Editing an antibody Fv against a Spo0A C-terminal domain

The site on this target, a Spo0A C-terminal domain-containing protein from Lachnospiraceae, mixes greasy and charged side chains across helices and loops. A binder must cover the nonpolar surface without leaving polar groups buried and unpaired. All structures and binding outcomes here are computed, and none has been tested experimentally.

Target: MDEIHKLLWRIGLRPNYVGYHYLAYAIKLVTEDETYLFNVTKRLYPEIASHSGTKVKNVERAIRSLITNYWDQFGGSYLSHLFGCPIVTKPYTREFIAILANILKLNTYV

Starting design: VH: EVQLLESGGGLVQPGGSLRLSCAASGFTFSSVLMSWVRQAPGKGLEWVSAILVKGGSTYYADSVKGRFTISRDNSKNTLYLQMNSLRAEDTAVYYCVKDRYSDSGRITITIDSWGRGTTVTVSS VL: QSVLTQPPSVSEAPGQRVTIACSGSSSSIGWMPVSWYQQLPGKAPTLLIYYNNKRPSGVSDRFSGSKSGTSASLAISGLQSEDEADYYCAALDLLSLRWVFGGGTKVTVL

Computed backbone of the complex, before any changes:
Amino acid sequence: MDEIHKLLWRIGLRPNYVGYHYLAYAIKLVTEDETYLFNVTKRLYPEIASHSGTKVKNVERAIRSLITNYWDQFGGSYLSHLFGCPIVTKPYTREFIAILANILKLNTYV
Amino acid sequence: EVQLLESGGGLVQPGGSLRLSCAASGFTFSSVLMSWVRQAPGKGLEWVSAILVKGGSTYYADSVKGRFTISRDNSKNTLYLQMNSLRAEDTAVYYCVKDRYSDSGRITITIDSWGRGTTVTVSS
Amino acid sequence: QSVLTQPPSVSEAPGQRVTIACSGSSSSIGWMPVSWYQQLPGKAPTLLIYYNNKRPSGVSDRFSGSKSGTSASLAISGLQSEDEADYYCAALDLLSLRWVFGGGTKVTVL
Repeated sequence: MDEIHKLLWRIGLRPNYVGYHYLAYAIKLVTEDETYLFNVTKRLYPEIASHSGTKVKNVERAIRSLITNYWDQFGGSYLSHLFGCPIVTKPYTREFIAILANILKLNTYV
Repeated sequence: EVQLLESGGGLVQPGGSLRLSCAASGFTFSSVLMSWVRQAPGKGLEWVSAILVKGGSTYYADSVKGRFTISRDNSKNTLYLQMNSLRAEDTAVYYCVKDRYSDSGRITITIDSWGRGTTVTVSS
Repeated sequence: QSVLTQPPSVSEAPGQRVTIACSGSSSSIGWMPVSWYQQLPGKAPTLLIYYNNKRPSGVSDRFSGSKSGTSASLAISGLQSEDEADYYCAALDLLSLRWVFGGGTKVTVL
């Protein structure tokens, strides 16, 4: 969880949105088991909803809204800086979660 | 100067096994993502497997998953590929490759150095 | 489909310009840095272009790269006989963490 929050803060996301904590937990689950991405609607969102004591639709809406607002505000600027090349195509929600989970996996530091 | 030297190739019958090695020097091996890429005779390049730095996670092309195992020994600066249940379609030159280090504080995920290759021939 | 698409061959007279297209997905060509490799006959591949359009030290400025959307391009200007080789595009697919190559393009100098 610490590394997930560090990444989210590094790319300009802050915990003042309900979707932030759903996204953080989504990244945790996907990092532990990438098969959550094969069945987002039937596996990932229900697990987040159960963990958070809310409805699946609330999780889905909050994450999508957060990503839309994030992209409207920053576009790919933070991700482009991290990779050092322009990322200009807006990812879908599943893709955004996968990108962040896979950035954590690609950490090459000693 | 980066050097990648593959060894362990040879002629093997279908169903057999080989273990490839790649001796690495000229960079901090333990901090670099490593891969195997192969090229069948007269064909293009095919990524085979990668081993990440943190956590030691391994990834495989579908064509080799369950039969090949990538590993690394950071104390010996050596990358390995254990190949089991070999098939005729595994016949190729196998290249050891490394990822490019970040420049100017950026992360780059790009194969930048290739070994000379070692030839694996799977034939009856 | 994880394979990047390249034309199988291109030809031009010495001194002319050739362009090689490479098509892929949003998760590979769209988001990730594209690299290009030159493979001379009987030799191992070598890095020609990285980060979409950057040249390593020692690579001629006759080689240039570009990317738009999910398509990348390598251009060779001032074509010389020593440029006869196979050329491959490559990118990491950030969704699958699988490195993908194009099928290769043979450049012939007429």

Numbering is sequential along each chain. Binder residues carry VH or VL, and unprefixed residues are the target's. The baseline is the best design so far.

Round 1 tests VH V53Q+R106W+I107Y. VH Val53 grazes Tyr109, while in CDR-H3, VH Arg106 rests on Gly84 and VH Ile107 packs against Leu82, with a backbone hydrogen bond. The variant is predicted to be less able to bind. No reliable pose emerges, so crowding by the adjacent rings is only a possibility.

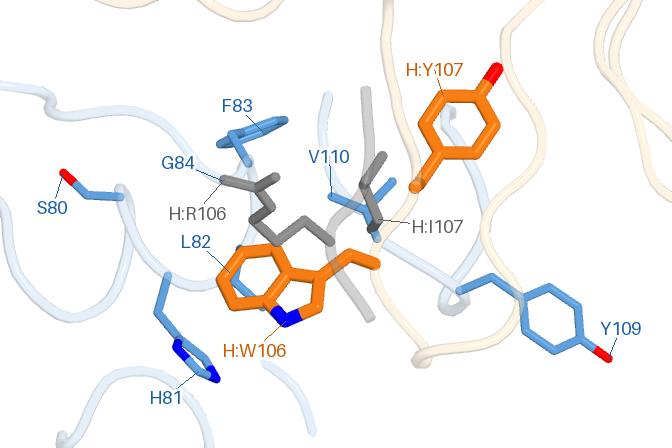
VH R106W+I107Y near Leu82, Phe83 and Gly84, with old side chains gray, new ones orange and target residues blue. Only one of the repeated predictions is pictured each time, with dashes for its possible hydrogen bonds; the text counts only contacts that most of the models share.

Round 2 tries VH L33Q+L52F + VL Y51F. VH Leu33 has no stable contact, VH Leu52 brushes Lys105 and Leu106, and VL Tyr51 hydrogen-bonds to the Phe83 and Gly84 backbone. Predicted affinity is far lower. The complex cannot be modelled confidently; losing the tyrosine hydroxyl may matter in this baseline, as may either VH edit.

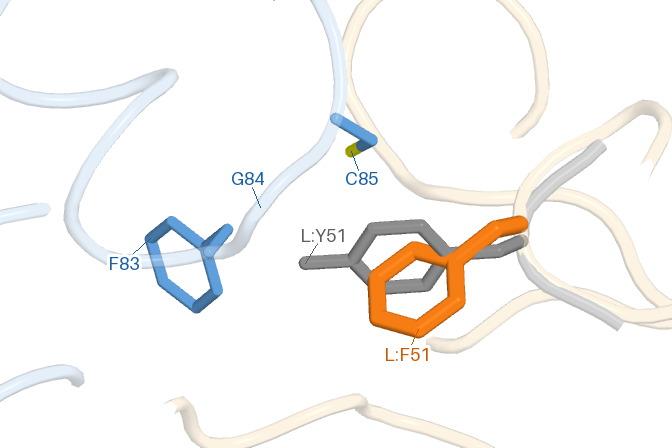
VL Y51F, overlaid on the earlier pose, beside Phe83, Gly84 and Cys85.

Round 3 pairs VH R106G + VL L92Y. VH Arg106 lies against Gly84, and VL Leu92 just reaches Leu106. With these edits, modelled binding declines sharply. No dependable pose remains. Glycine might loosen CDR-H3, or tyrosine might crowd CDR-L3.

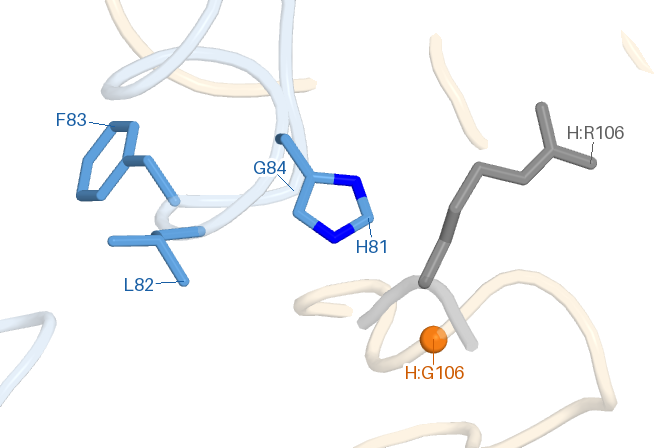
VH R106G beside His81, Leu82, Phe83 and Gly84.

Round 4 introduces VH M34E+Y101F + VL L94I. Neither VH residue holds a contact, whereas VL Leu94 packs on Phe83 and Ile99 and hydrogen-bonds through its backbone to Asn102. The edits make for a better predicted binder and become the baseline. VL Ile94 keeps that bond and packs against Asn102, while both VH positions remain without steady contacts. VH Val32 and VL Leu92 settle on Leu106, and VL Pro33 leaves Cys85. A subtle reseating may explain the gain, but no single edit earns the credit.

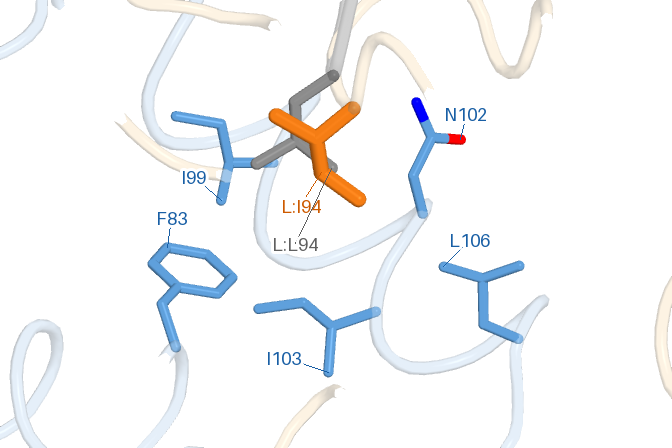
VL L94I among Phe83, Ile99 and Asn102.

Round 5 tests VH Y59Q+I107F. VH Tyr59 skims Glu34 and Lys105; VH Ile107 bonds to the Leu82 backbone and nestles among Leu82, Phe83 and Ile103. The variant is expected to be much less able to bind. Without a trustworthy pose, the cause is unresolved.

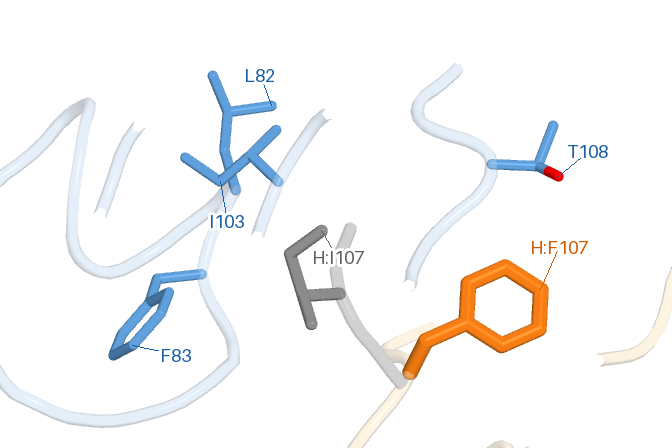
VH I107F near Leu82, Phe83 and Ile103.

Round 6 tries VH V32I+R106G. VH Val32 packs on Leu106, and VH Arg106 now only brushes His81, Leu82 and Gly84. Computed affinity is lower. VH Ile32 preserves the packing, but VH Gly106 holds no contact. This second setback with glycine suggests that the loop benefits from a side chain here, perhaps to restrain its backbone.

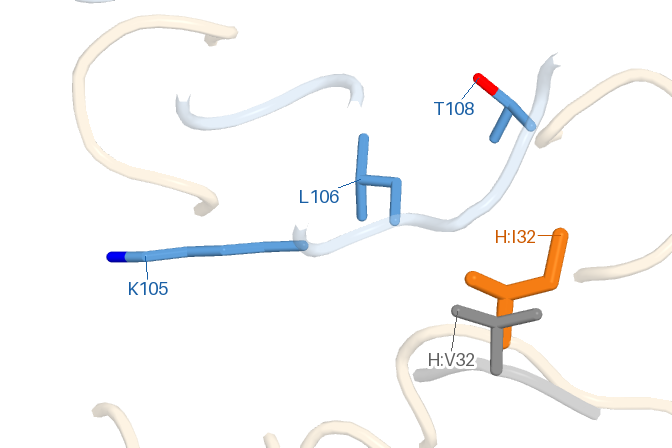
VH V32I beside Lys105, Leu106 and Thr108.

Round 7 combines VH G105I+I107Y. VH Gly105 grazes Arg10 and Leu82, while VH Ile107 has its Leu82 backbone bond and hydrophobic packing. Predicted binding improves, and both edits enter the baseline. VH Ile105 still only grazes the same residues, VH Tyr107 retains just a light touch on Leu82, and VL Trp31 gains Leu79. These contacts hardly explain the improvement; replacing glycine may stiffen the loop.

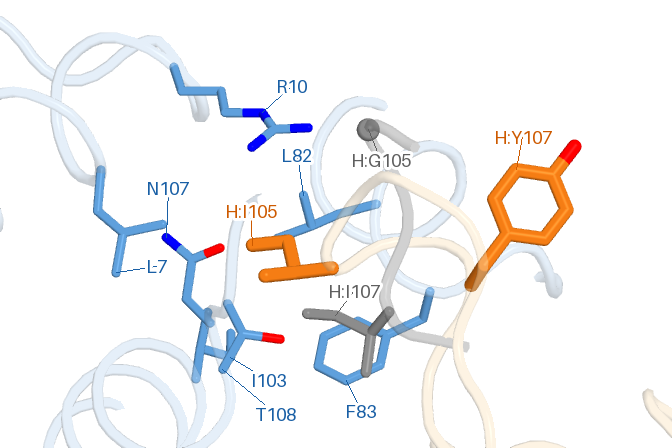
VH G105I+I107Y near Arg10, Leu82, Phe83 and Ile103.

Round 8 makes VL W31F+I94L. VL Trp31, in CDR-L1, spans Leu79, Phe83, Ile87, Pro91 and Ile99; VL Ile94 contacts Ile99 and Asn102. The pair makes for a far worse predicted binder. The pose shifts, and VL Phe31 reaches only Pro91, Glu95 and Ile99. VL Leu94 keeps the Asn102 bond and spreads onto Phe83, Glu95 and Ala98, but VL Leu95 loses Glu95. The smaller ring probably cannot cover the hydrophobic patch as tryptophan does.

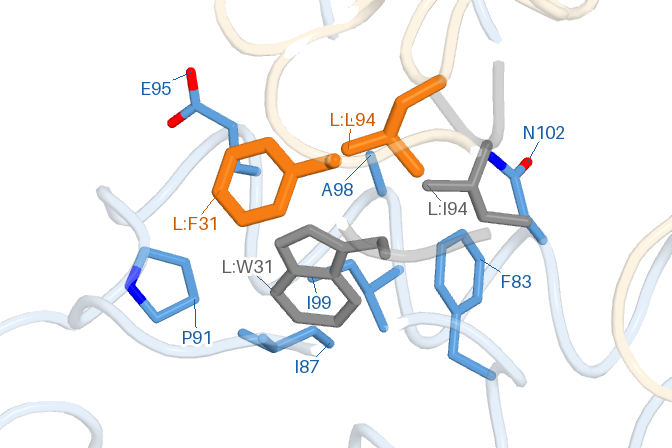
VL W31F+I94L against Phe83, Ile87, Pro91, Ile99 and Asn102.

Round 9 tests VH F101I+R106V + VL Y51L. The old contacts are all faint: VH Phe101 with Thr108, VH Arg106 with His81, Leu82 and Gly84, and VL Tyr51 with Phe83 and Gly84. The variant is predicted to be about as able to bind, and the baseline stays. VH Val106 packs on Leu82, VH Ile101 brushes Leu106 and Thr108, and VL Leu51 loses contact. New packing may offset small losses, and neither the arginine nor the tyrosine appears essential here.

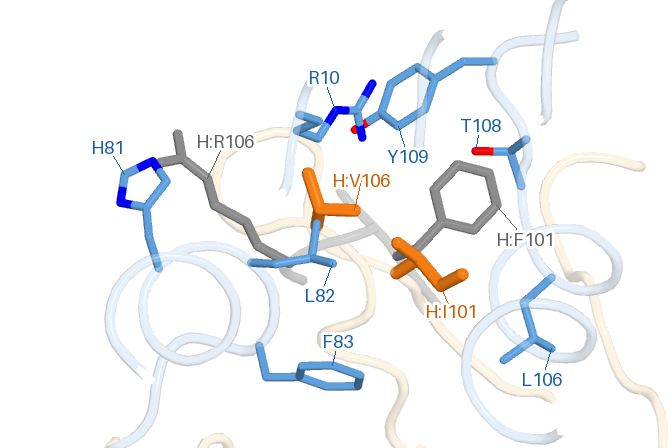
VH F101I+R106V near Leu82, Leu106 and Thr108.

Round 10 tries VH F29P+Y107I. VH Phe29 has no steady contact, and VH Tyr107 merely skims Leu82. Predicted affinity is higher, and both edits are carried forward. VH Ile107 recovers the Leu82 backbone bond and packs on Leu82 and Phe83, while the VH Ile105 backbone bonds to Arg10. VL Trp31 gives up Leu79. Isoleucine plausibly seats the loop more closely, although VH Pro29, still out of contact, could help indirectly.

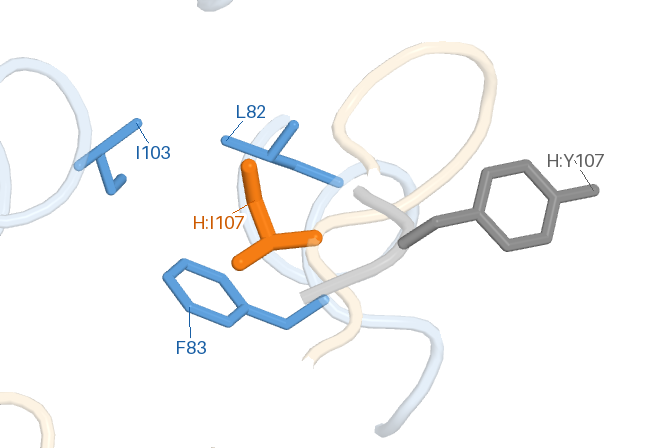
VH Y107I beside Leu82, Phe83 and Ile103, with the old binder overlaid on the new pose.

Round 11 introduces VH V32I+L33S + VL L95Y. VH Val32 now rests on Thr108 and VH Leu33 on Leu106. VL Leu95 packs on Glu95 and Ile99, its backbone bonded to Asn102. Modelled binding declines steeply. No credible pose is found. Serine may leave Leu106 uncovered, and tyrosine may fit poorly against the helix.

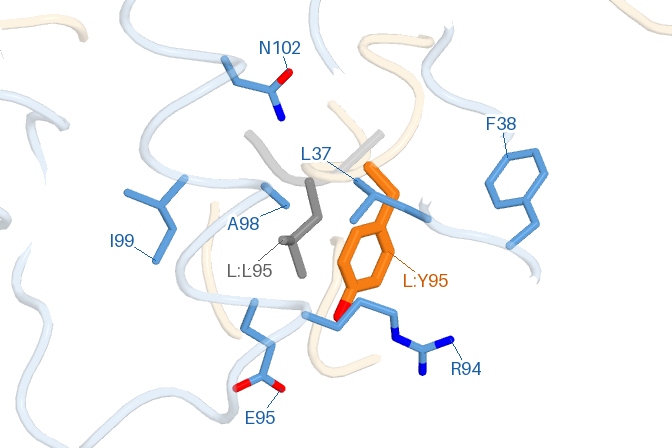
VL L95Y near Glu95, Ala98, Ile99 and Asn102.

Round 12 pairs VH L33V + VL L95D, replacing the same leucines on Leu106 and on Glu95 and Ile99. This makes for a much worse predicted binder. The pose is again uncertain. Aspartate would bring like charge toward Glu95, and valine has less reach, so both edits may spoil the nonpolar fit.

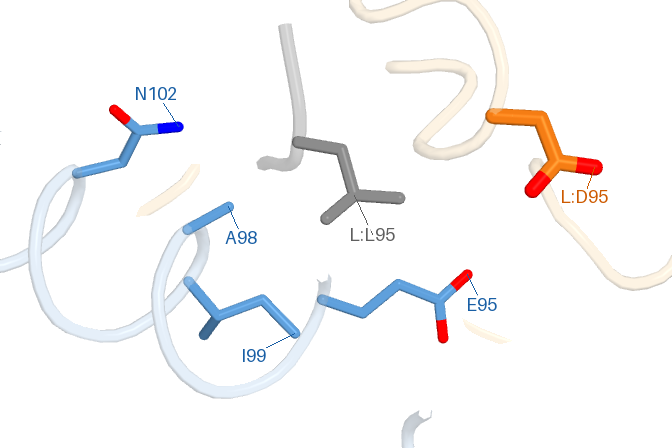
VL L95D, overlaid on the earlier pose, beside Glu95, Ile99 and Asn102.

Round 13 tests VH L52Y+D103I. VH Leu52 packs on Lys105; VH Asp103 forms a salt bridge and backbone bond with Arg10, and a hydrogen bond with Asn107. The variant is expected to bind about equally well and is not kept. VH Tyr52 stays on Lys105, while VH Ile103 retains the backbone bond and packs on Leu82 and Asn107. Packing seemingly compensates for the lost charge pair.

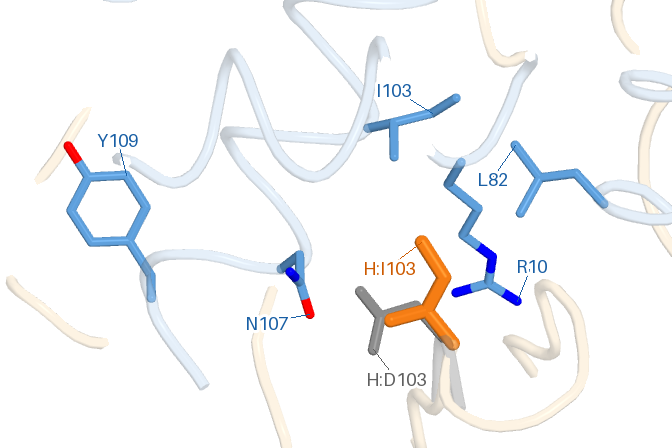
VH D103I among Arg10, Leu82 and Asn107.

Round 14 tries VH L52T + VL L95P. VH Leu52 lies on Lys105, and VL Leu95 contacts Glu95, Ile99 and Asn102. Computed affinity is far lower. No pose is reliable. Proline lacks a backbone NH and constrains the loop, possibly disrupting the Asn102 bond, though the shorter threonine could contribute.

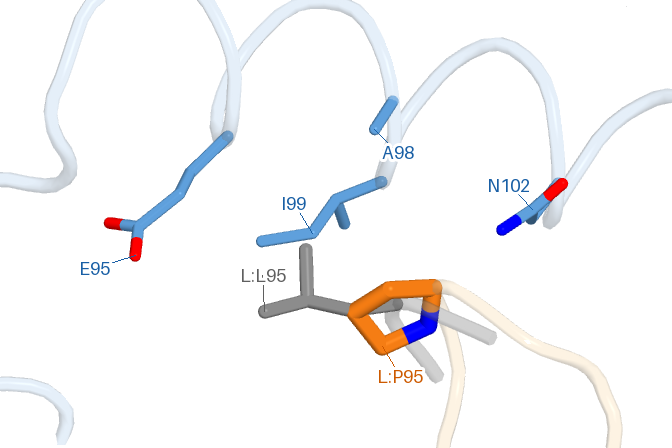
VL L95P, overlaid on the earlier pose, near Glu95, Ile99 and Asn102.

Round 15 combines VH F101L+I107R. VH Phe101 now packs on Leu106 and Asn107, and VH Ile107 holds Leu82 and Phe83. Predicted binding declines markedly. VH Leu101 moves to Val110. VH Arg107 packs on Leu82, Ile103 and Asn107, but loses the backbone bond and approaches Arg10, making charge repulsion a likely contributor.

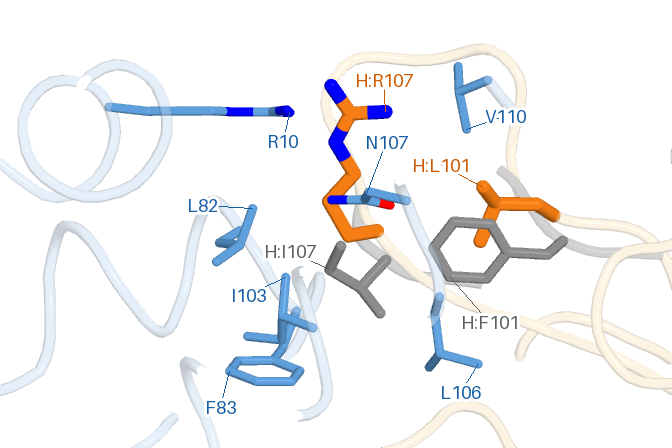
VH F101L+I107R near Arg10, Leu82, Leu106 and Val110.

The best design comes from round 10 and carries VH F29P+M34E+Y101F+G105I + VL L94I. It is predicted to bind far better than the start, with a confidently modelled interface.

Final design: VH: EVQLLESGGGLVQPGGSLRLSCAASGFTPSSVLESWVRQAPGKGLEWVSAILVKGGSTYYADSVKGRFTISRDNSKNTLYLQMNSLRAEDTAVYYCVKDRFSDSIRITITIDSWGRGTTVTVSS VL: QSVLTQPPSVSEAPGQRVTIACSGSSSSIGWMPVSWYQQLPGKAPTLLIYYNNKRPSGVSDRFSGSKSGTSASLAISGLQSEDEADYYCAALDILSLRWVFGGGTKVTVL

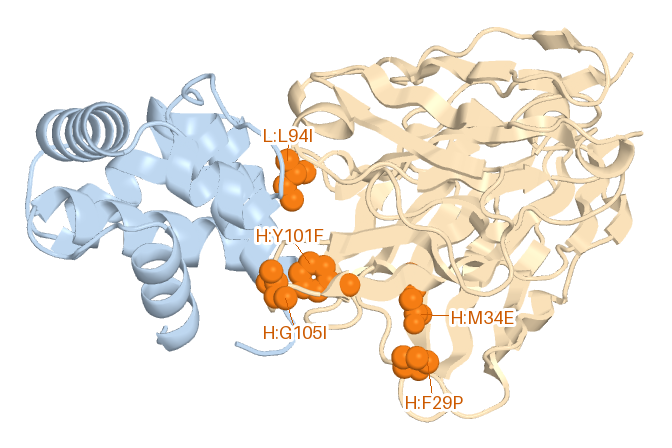
The final complex, with the target pale blue, the binder pale orange and side chains that differ from the start as orange spheres.

Although no edit is tested alone, the predictions favor broad nonpolar cover secured by backbone hydrogen bonds. Phe83, Ile87, Pro91 and Ile99 suit the large ring of VL Trp31. Aliphatic VL Ile94 and VL Leu95 cover Ile99 while their backbones engage Asn102, and VH Leu33 and VL Leu97 cover Leu106. Leu82 and Phe83 suit a branched side chain, VH Ile107, next to which VH Ile105 bonds through its backbone to Arg10. VH 103 appears to accept either an acid or a hydrophobe.

The predictions disfavor glycine at VH 106, positive charge at VH 107 near Arg10, a smaller ring at VL 31, smaller or polar residues at VH 33, and tyrosine, aspartate or proline at VL 95.